User: A helical patch on cysteine methyltransferase from Flavobacteriales mixes hydrophobic side chains with lysines and glutamates. How can a 92-residue minibinder cover the oily part while accommodating both kinds of charge?

Target: MIIPIVQTKSEIANSIKKDLILEVELNGKMKFDQILDIINQKMGICYRLLNANVEYIDGNNFGSFQLRIYATHEESQQVEFFLNKNKLLNTTVEYTCRKYS

Starting binder: NFSSNESDEEAFDDLLFAPFRKIRGEFSEEEIEDLRRRADRIFDSPEFFRDPEFRESRRLTLGFIAFLYEEARDPGLRRLLAYIYRRIEENQ

A model of the two together, with the target as the first chain:
């Protein structure tokens, strides 16, 4: 049985913030502004809005948006839980800036 | 206003998000007791467990609480998260 002493490396890595690209599809129930406020105000996560194609139909939000968030693993799991609980389809990938070569 | 169910859902979300900011940190007995009282207030409402949206997300919520339990270092917080998990698990 492996002893959990190895947790020290995992704990350090989990506390390191990374740049992540979060894509979200709106489902007509939650407002776009509300989602952003919850991420920033309740979770304390810094973001930059990269792209948004949002349309208001009868007061409901449809479309999609992309955020660049600066988050630890724990913070990204919190965001994922929140979005999944509210049935907002989402994907998260690490932000990579690569040059063409 | 129909917001009593929405208020309970917001209070439960806040309960799970509150310890998150220092999930690996230490919690005073006072902080744990406050979180416990907030949890009890929510769980003493039979409407909370009947809410279709909660019932639909119940398994996801239990998984997230288990994640928080694994990340938590404070013994009091771990006991609180285990308590919350059991209260939800007992109410199908």
């Amino acid at each position: 049985m492996i002893i959990p002493i190895v947790q020290t490396k995992s704990e350090i890595a989990n506390s390191i913030k990374k740049d992540l690209i979060l894509e979200v599809e709106l489902n007509g129930k939650m407002k776009f502004d509300q989602i952003l406020d919850i991420i920033n105000q309740k979770m304390g996560i810094c973001y930059r809005l990269l792209n948004a194609n949002v349309e208001y139909i009868d007061g409901n939000n449809f479309g999609s948006f992309q955020l660049r968030i600066y988050a630890t693993h724990e913070e990204s799991q919190q965001v994922e839980f929140f979005l999944n609980k509210n049935k907002l389809l989402n994907t998260t990938v690490e932000y990579t800036c690569r040059k063409y070569s | 206003n129909f917001s009593s169910n929405e208020s309970d859902e917001e209070a439960f979300d806040d309960l799970l998000f509150a310890p998150f900011r220092k999930i690996r940190g230490e919690f005073s007995e006072e902080e744990i007791e406050d979180l416990r009282r907030r949890a009890d207030r929510i769980f003493d409402s039979p409407e909370f467990f009947r809410d279709p949206e909660f019932r639909e997300s119940r398994r996801l919520t239990l998984g997230f609480i288990a994640f928080l339990y694994e990340e938590a270092r404070d013994p009091g917080l771990r006991r609180l998260l285990a308590y919350i998990y059991r209260r939800i698990e007992e109410n199908q």

Reply: It starts with nonpolar residues of helices 1 and 4 around target Q78 and F81, flanked by salt bridges. All structures and binding outcomes here are computed, not measured. Residues belong to the binder unless marked as the target's.

User: In helix 4, F67 touches target E74 and Q77, and E71 sits against that same glutamate. Is weaker binding predicted for F67->L with E71->R?

Reply: No, comparable binding is predicted, so the start remains the running best. R71 gains a salt bridge to target E74 and a hydrogen bond to target Q77, while L67 keeps only the glutamine contact. Gain and loss may cancel.

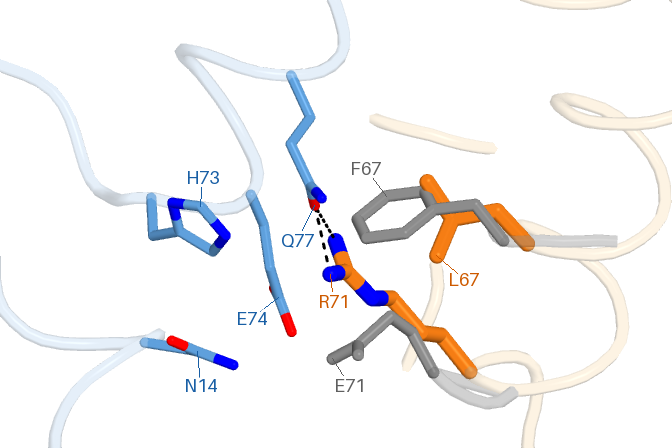
E71->R and F67->L near target H73, E74 and Q77, with old side chains gray, new ones orange and target residues blue. The close-ups each come from a single predicted structure, whose polar contacts are dashed; the text goes by what most predictions agree on, which may be fewer bonds.

User: D13 and D14 in helix 1 pair with target K85 and K42, and loop residue R73 with target E11. Evaluate D13->S, D14->L and R73->K.

Reply: This design probably underperforms the running best. It has no reliable bound position, plausibly because two lysine partners are gone.

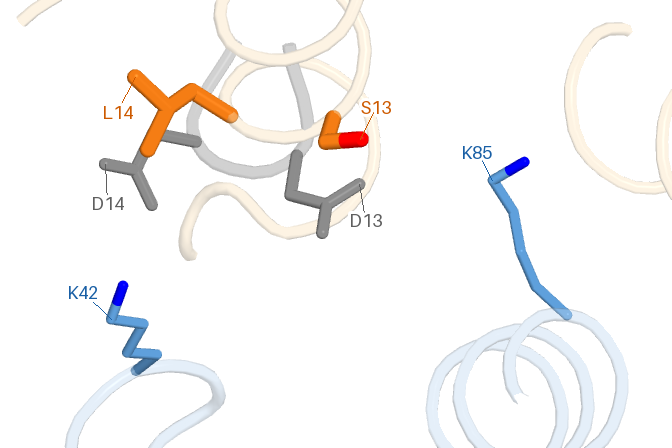
D13->S and D14->L near target K42 and K85.

User: T61 in helix 4 grazes target F81, and E71 adjoins target E74. Is my colleague right that T61->V with E71->D is expected to bind more poorly?

Reply: Yes, by prediction. The new contacts are uncertain, though aspartate keeps a negative charge at a position facing an acid.

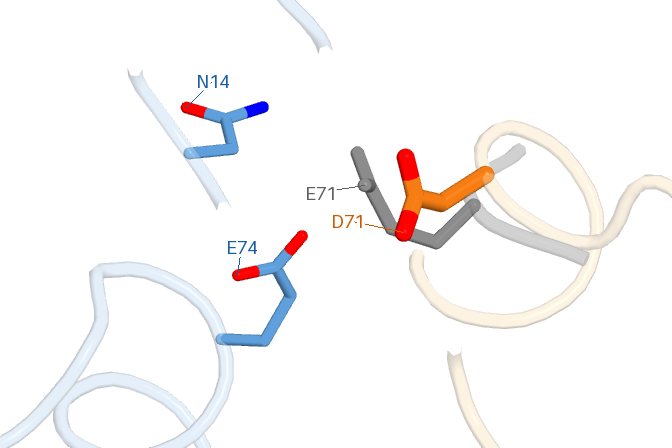
E71->D, overlaid on the earlier pose, near target N14 and E74.

User: In helix 4, E56 pairs with target K87 and S57 brushes target K85. Is E56->M with S57->G predicted to weaken binding?

Reply: Yes, weaker binding is expected, with no dependable pose. Methionine cannot form the salt bridge, and glycine may loosen the helix.

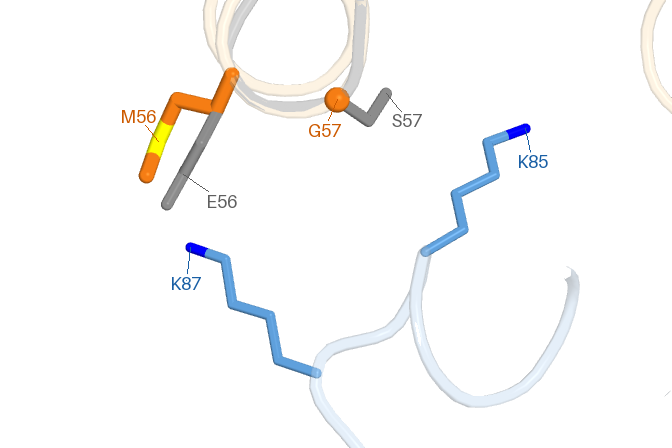
E56->M and S57->G, overlaid on the earlier pose, near target K85 and K87.

User: F20 in helix 1 lies against target E74, E75 and Q78, and F64 in helix 4 against target Q78 and F81. Assess F20->L with F64->Y.

Reply: It is predicted to outperform the start and becomes the running best. Both positions keep their partners, and F67 also reaches target H73. Leucine may fit this polar stretch more easily, or tyrosine's hydroxyl may suit the nearby glutamine; the effects are not separated.

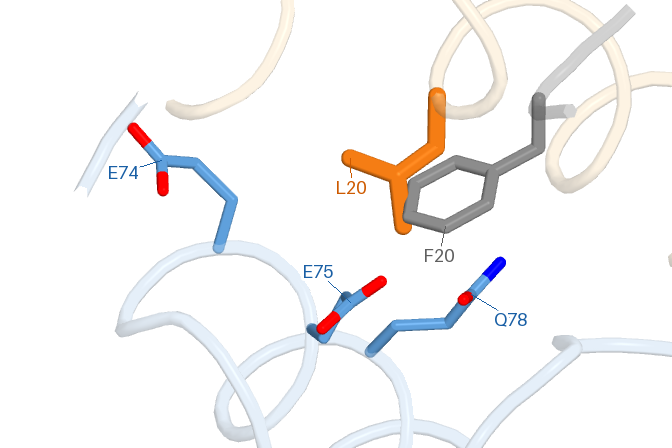
F20->L near target E74, E75 and Q78.

User: T61 still skims target F81, and E71 abuts target E74. Is it true that T61->F with E71->H is expected to bind less well?

Reply: Yes, far less well in the prediction, which settles on no pose. A bulky ring at 61 might crowd the interface, but histidine could share the blame.

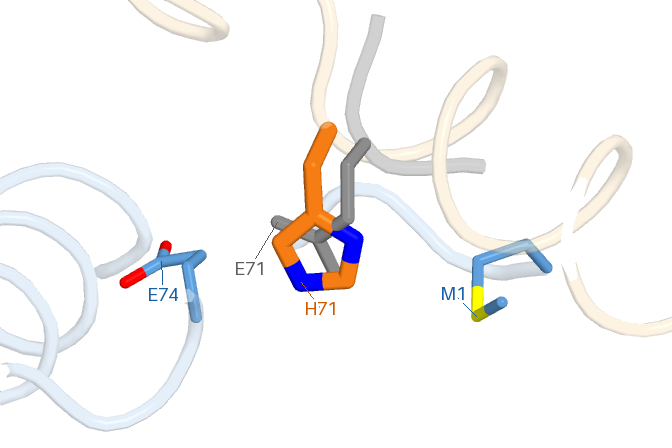
E71->H near target M1 and E74.

User: F17 in helix 1 contacts target M43 and Q78, L20 target E74, E75 and Q78, and L60 in helix 4 target N84. Would F17->D, L20->Y and L60->I reduce modelled binding?

Reply: Yes, a large loss is predicted, and the placement is unreliable. Putting a charge against the target's methionine is a likely cost, though the other substitutions may contribute.

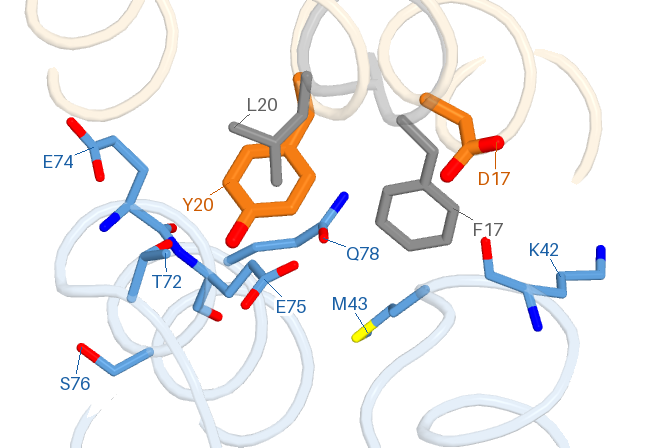
F17->D and L20->Y, overlaid on the earlier pose, near target M43, E74, E75 and Q78.

User: D13 and D14 form salt bridges with target K85 and K42. How does D13->E with D14->V compare?

Reply: It probably falls below the running best. Its contacts are unresolved, but position 13 keeps its charge, so suspicion falls on losing the acid at 14.

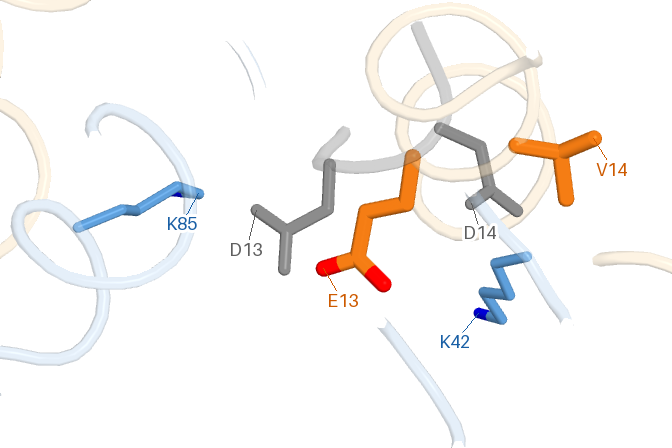
D13->E and D14->V near target K42 and K85.

User: L60 meets target N84, and F67 target H73, E74 and Q77. My colleague thinks poorer binding is to be expected from L60->M with F67->Y. Do you?

Reply: Yes, much poorer binding is predicted. No trustworthy pose emerges, so contacts cannot explain why such conservative substitutions cost so much.

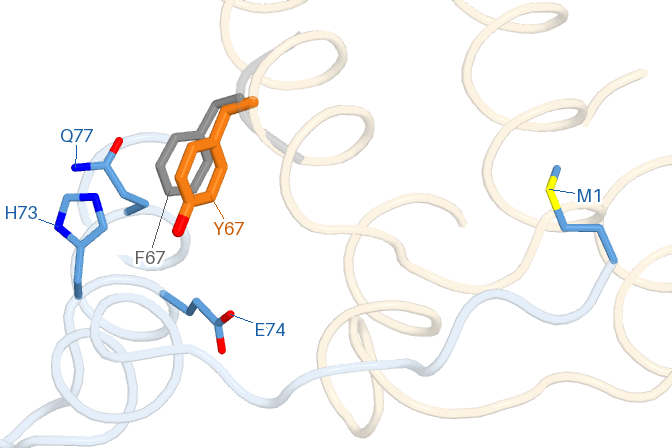
F67->Y near target H73, E74 and Q77.

User: L20 rests on target E74, E75 and Q78, L60 on target N84, and E71 on target E74. Would you expect a loss from L20->F, L60->F and E71->K?

Reply: Yes, a large one is predicted, with the binder's position in doubt. Lysine should complement the glutamate, so the two larger rings seem likelier causes.

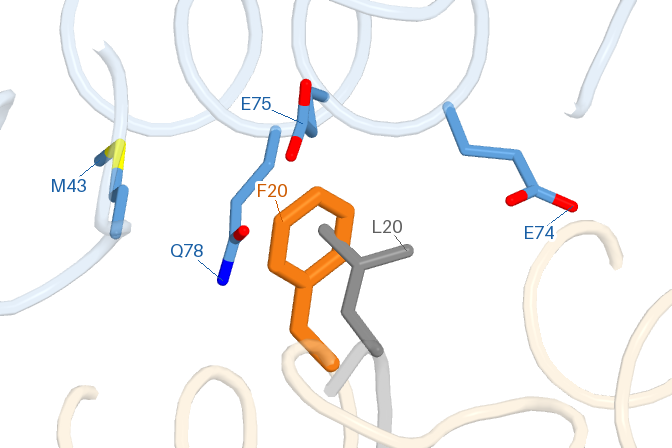
L20->F near target M43, E74, E75 and Q78.

User: F17 sits against target M43 and Q78, while T61 just reaches target F81. Evaluate F17->Y with T61->S.

Reply: It probably underperforms by a wide margin, and no clear pose is found. Burying tyrosine's hydroxyl may be costly, and serine offers less nonpolar surface than threonine.

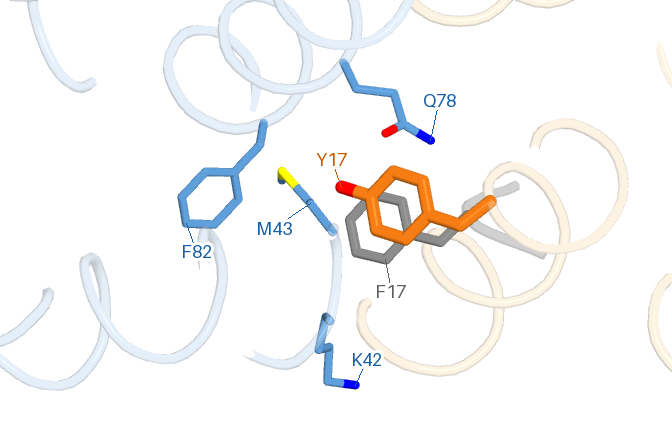
F17->Y near target K42, M43, Q78 and F82.

User: S57 now leans on target K85, and F67 on target H73, E74 and Q77. Is it true that S57->K with F67->L is predicted to bind more poorly?

Reply: Yes, computed binding is far weaker, and the geometry is uncertain. K57 may repel target K85, while leucine covers less surface than the ring.

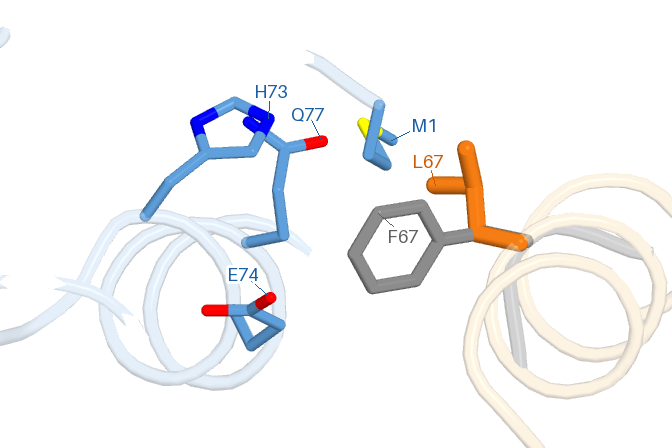
F67->L, overlaid on the earlier pose, near target H73, E74 and Q77.

User: E9 in helix 1 grazes target K85, and E71 presses against target E74. Is weaker binding expected from E9->N with E71->S?

Reply: No, better binding is predicted, and both substitutions join the running best. N9 has no stable target contact, and S71 only brushes target E74. Relief of charge repulsion is plausible. The arginine, histidine and lysine designs also remove that acid without improving, so small size or the accompanying substitutions may matter.

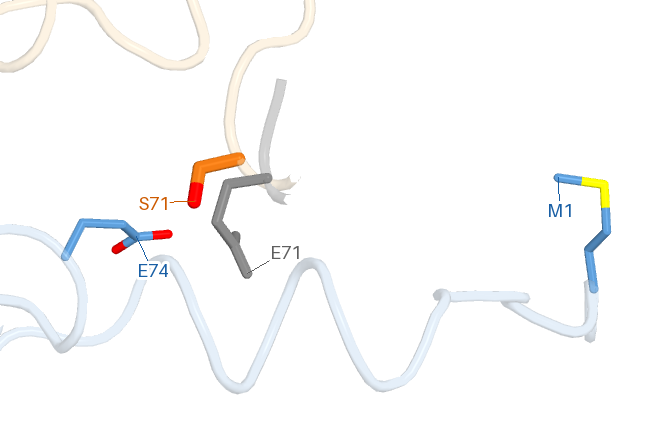
E71->S near target M1 and E74.

User: L20 contacts target E74, E75 and Q78, T61 now rests on target F81, and E70 in helix 4 has no lasting target contact. Assess L20->A, T61->I and E70->D.

Reply: This design is predicted to outperform the running best and replaces it. A20 merely skims target Q78, while loop residue I23 gains contact with target E74. I61 spans target F81 and K85, and D70 stays unengaged. Less bulk at 20 and more nonpolar surface at 61 may improve the fit, though neither is isolated, and the similar valine at 61 appears in a design predicted to be weaker.

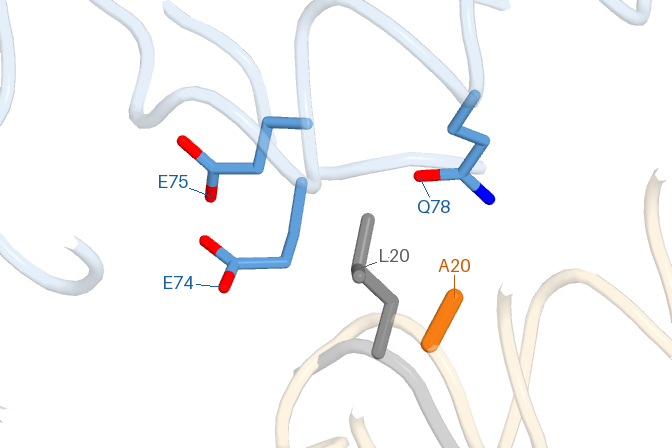
L20->A near target E74, E75 and Q78.

User: Neither E53 in helix 4 nor terminal Q92 steadily touches the target. My colleague thinks E53->Q with Q92->N weakens modelled binding. Do you agree?

Reply: No, predicted binding is comparable, and the running best stands. Q53 scarcely reaches target N86 and N92 stays unengaged, consistent with little change.

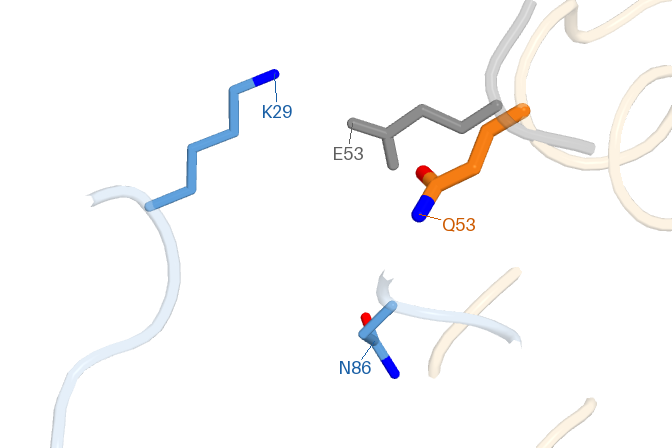
E53->Q near target K29 and N86.

User: D14 lies against target K42 and pairs with its charge, while E56 pairs with target K87. Is D14->T with E56->L predicted to bind less well?

Reply: Yes, far weaker binding is expected. T14 only grazes target K42, L56 loses steady contact, and the bridge from R73 to target E11 also disappears. The lost charge pairs probably explain the drop.

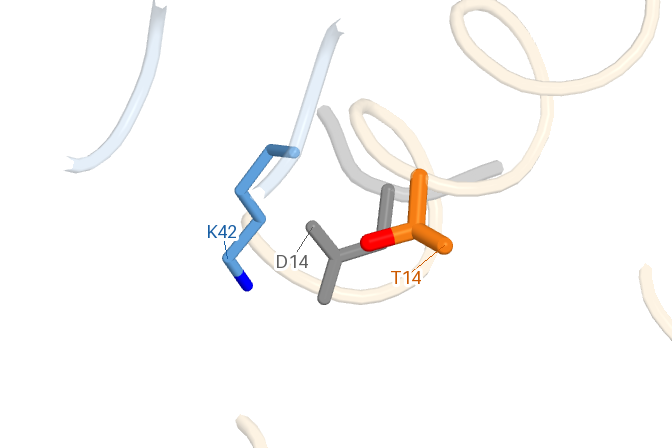
D14->T near target K42.

User: L15 in helix 1 and E53 both lack steady target contacts. Evaluate L15->V with E53->Q.

Reply: It probably underperforms the running best. V15 stays off the target, and Q53 brushes target K85 and N86. F17 trades target I38 for target F81, and R73 loses its bridge to target E11. Since E53->Q is tolerated alongside Q92->N, valine, a poorer helix former, may be shifting helix 1.

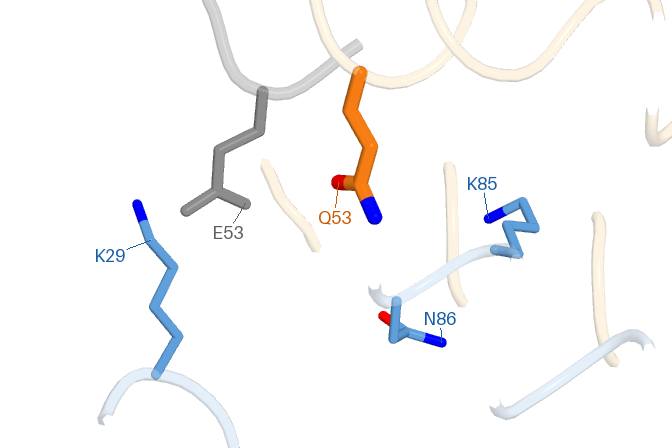
E53->Q near target K29, K85 and N86.

User: Which design is best overall, and what does this target want?

Reply: The design carrying E9->N, F20->A, T61->I, F64->Y, E70->D and E71->S is predicted to bind far better than the start, with a confidently modelled interface.

Final binder: NFSSNESDNEAFDDLLFAPARKIRGEFSEEEIEDLRRRADRIFDSPEFFRDPEFRESRRLILGYIAFLYDSARDPGLRRLLAYIYRRIEENQ

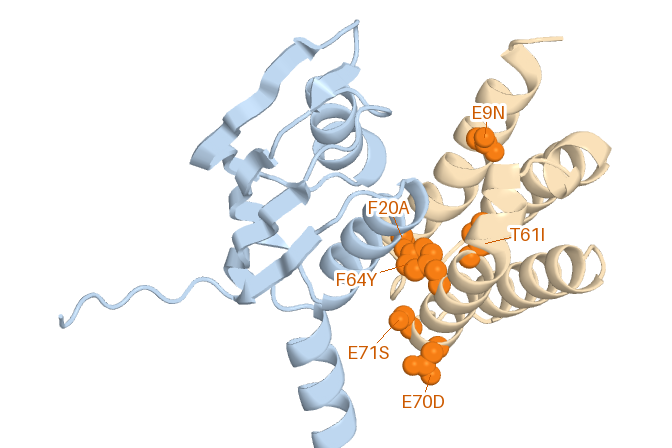
The final complex, with the target pale blue, the binder pale orange and side chains that differ from the start as orange spheres.

The predictions favor a largely nonpolar center: F17 against target I38, M43 and F82; L16, L60, I61 and Y64 around target F81; and F67 across target H73, E74 and Q77. Around it they favor complementary charges: E10 and D14 for target K42, D13 for target K85, E56 for target K87, R24 for target E74, and R73 for target E11. Small, neutral side chains fare best at 20 and 71.

They disfavor removing the acids at 14 and 56, adding polarity at 17, returning a ring to 20, and replacing L60. Because every design changes several residues together, each of these preferences remains an inference.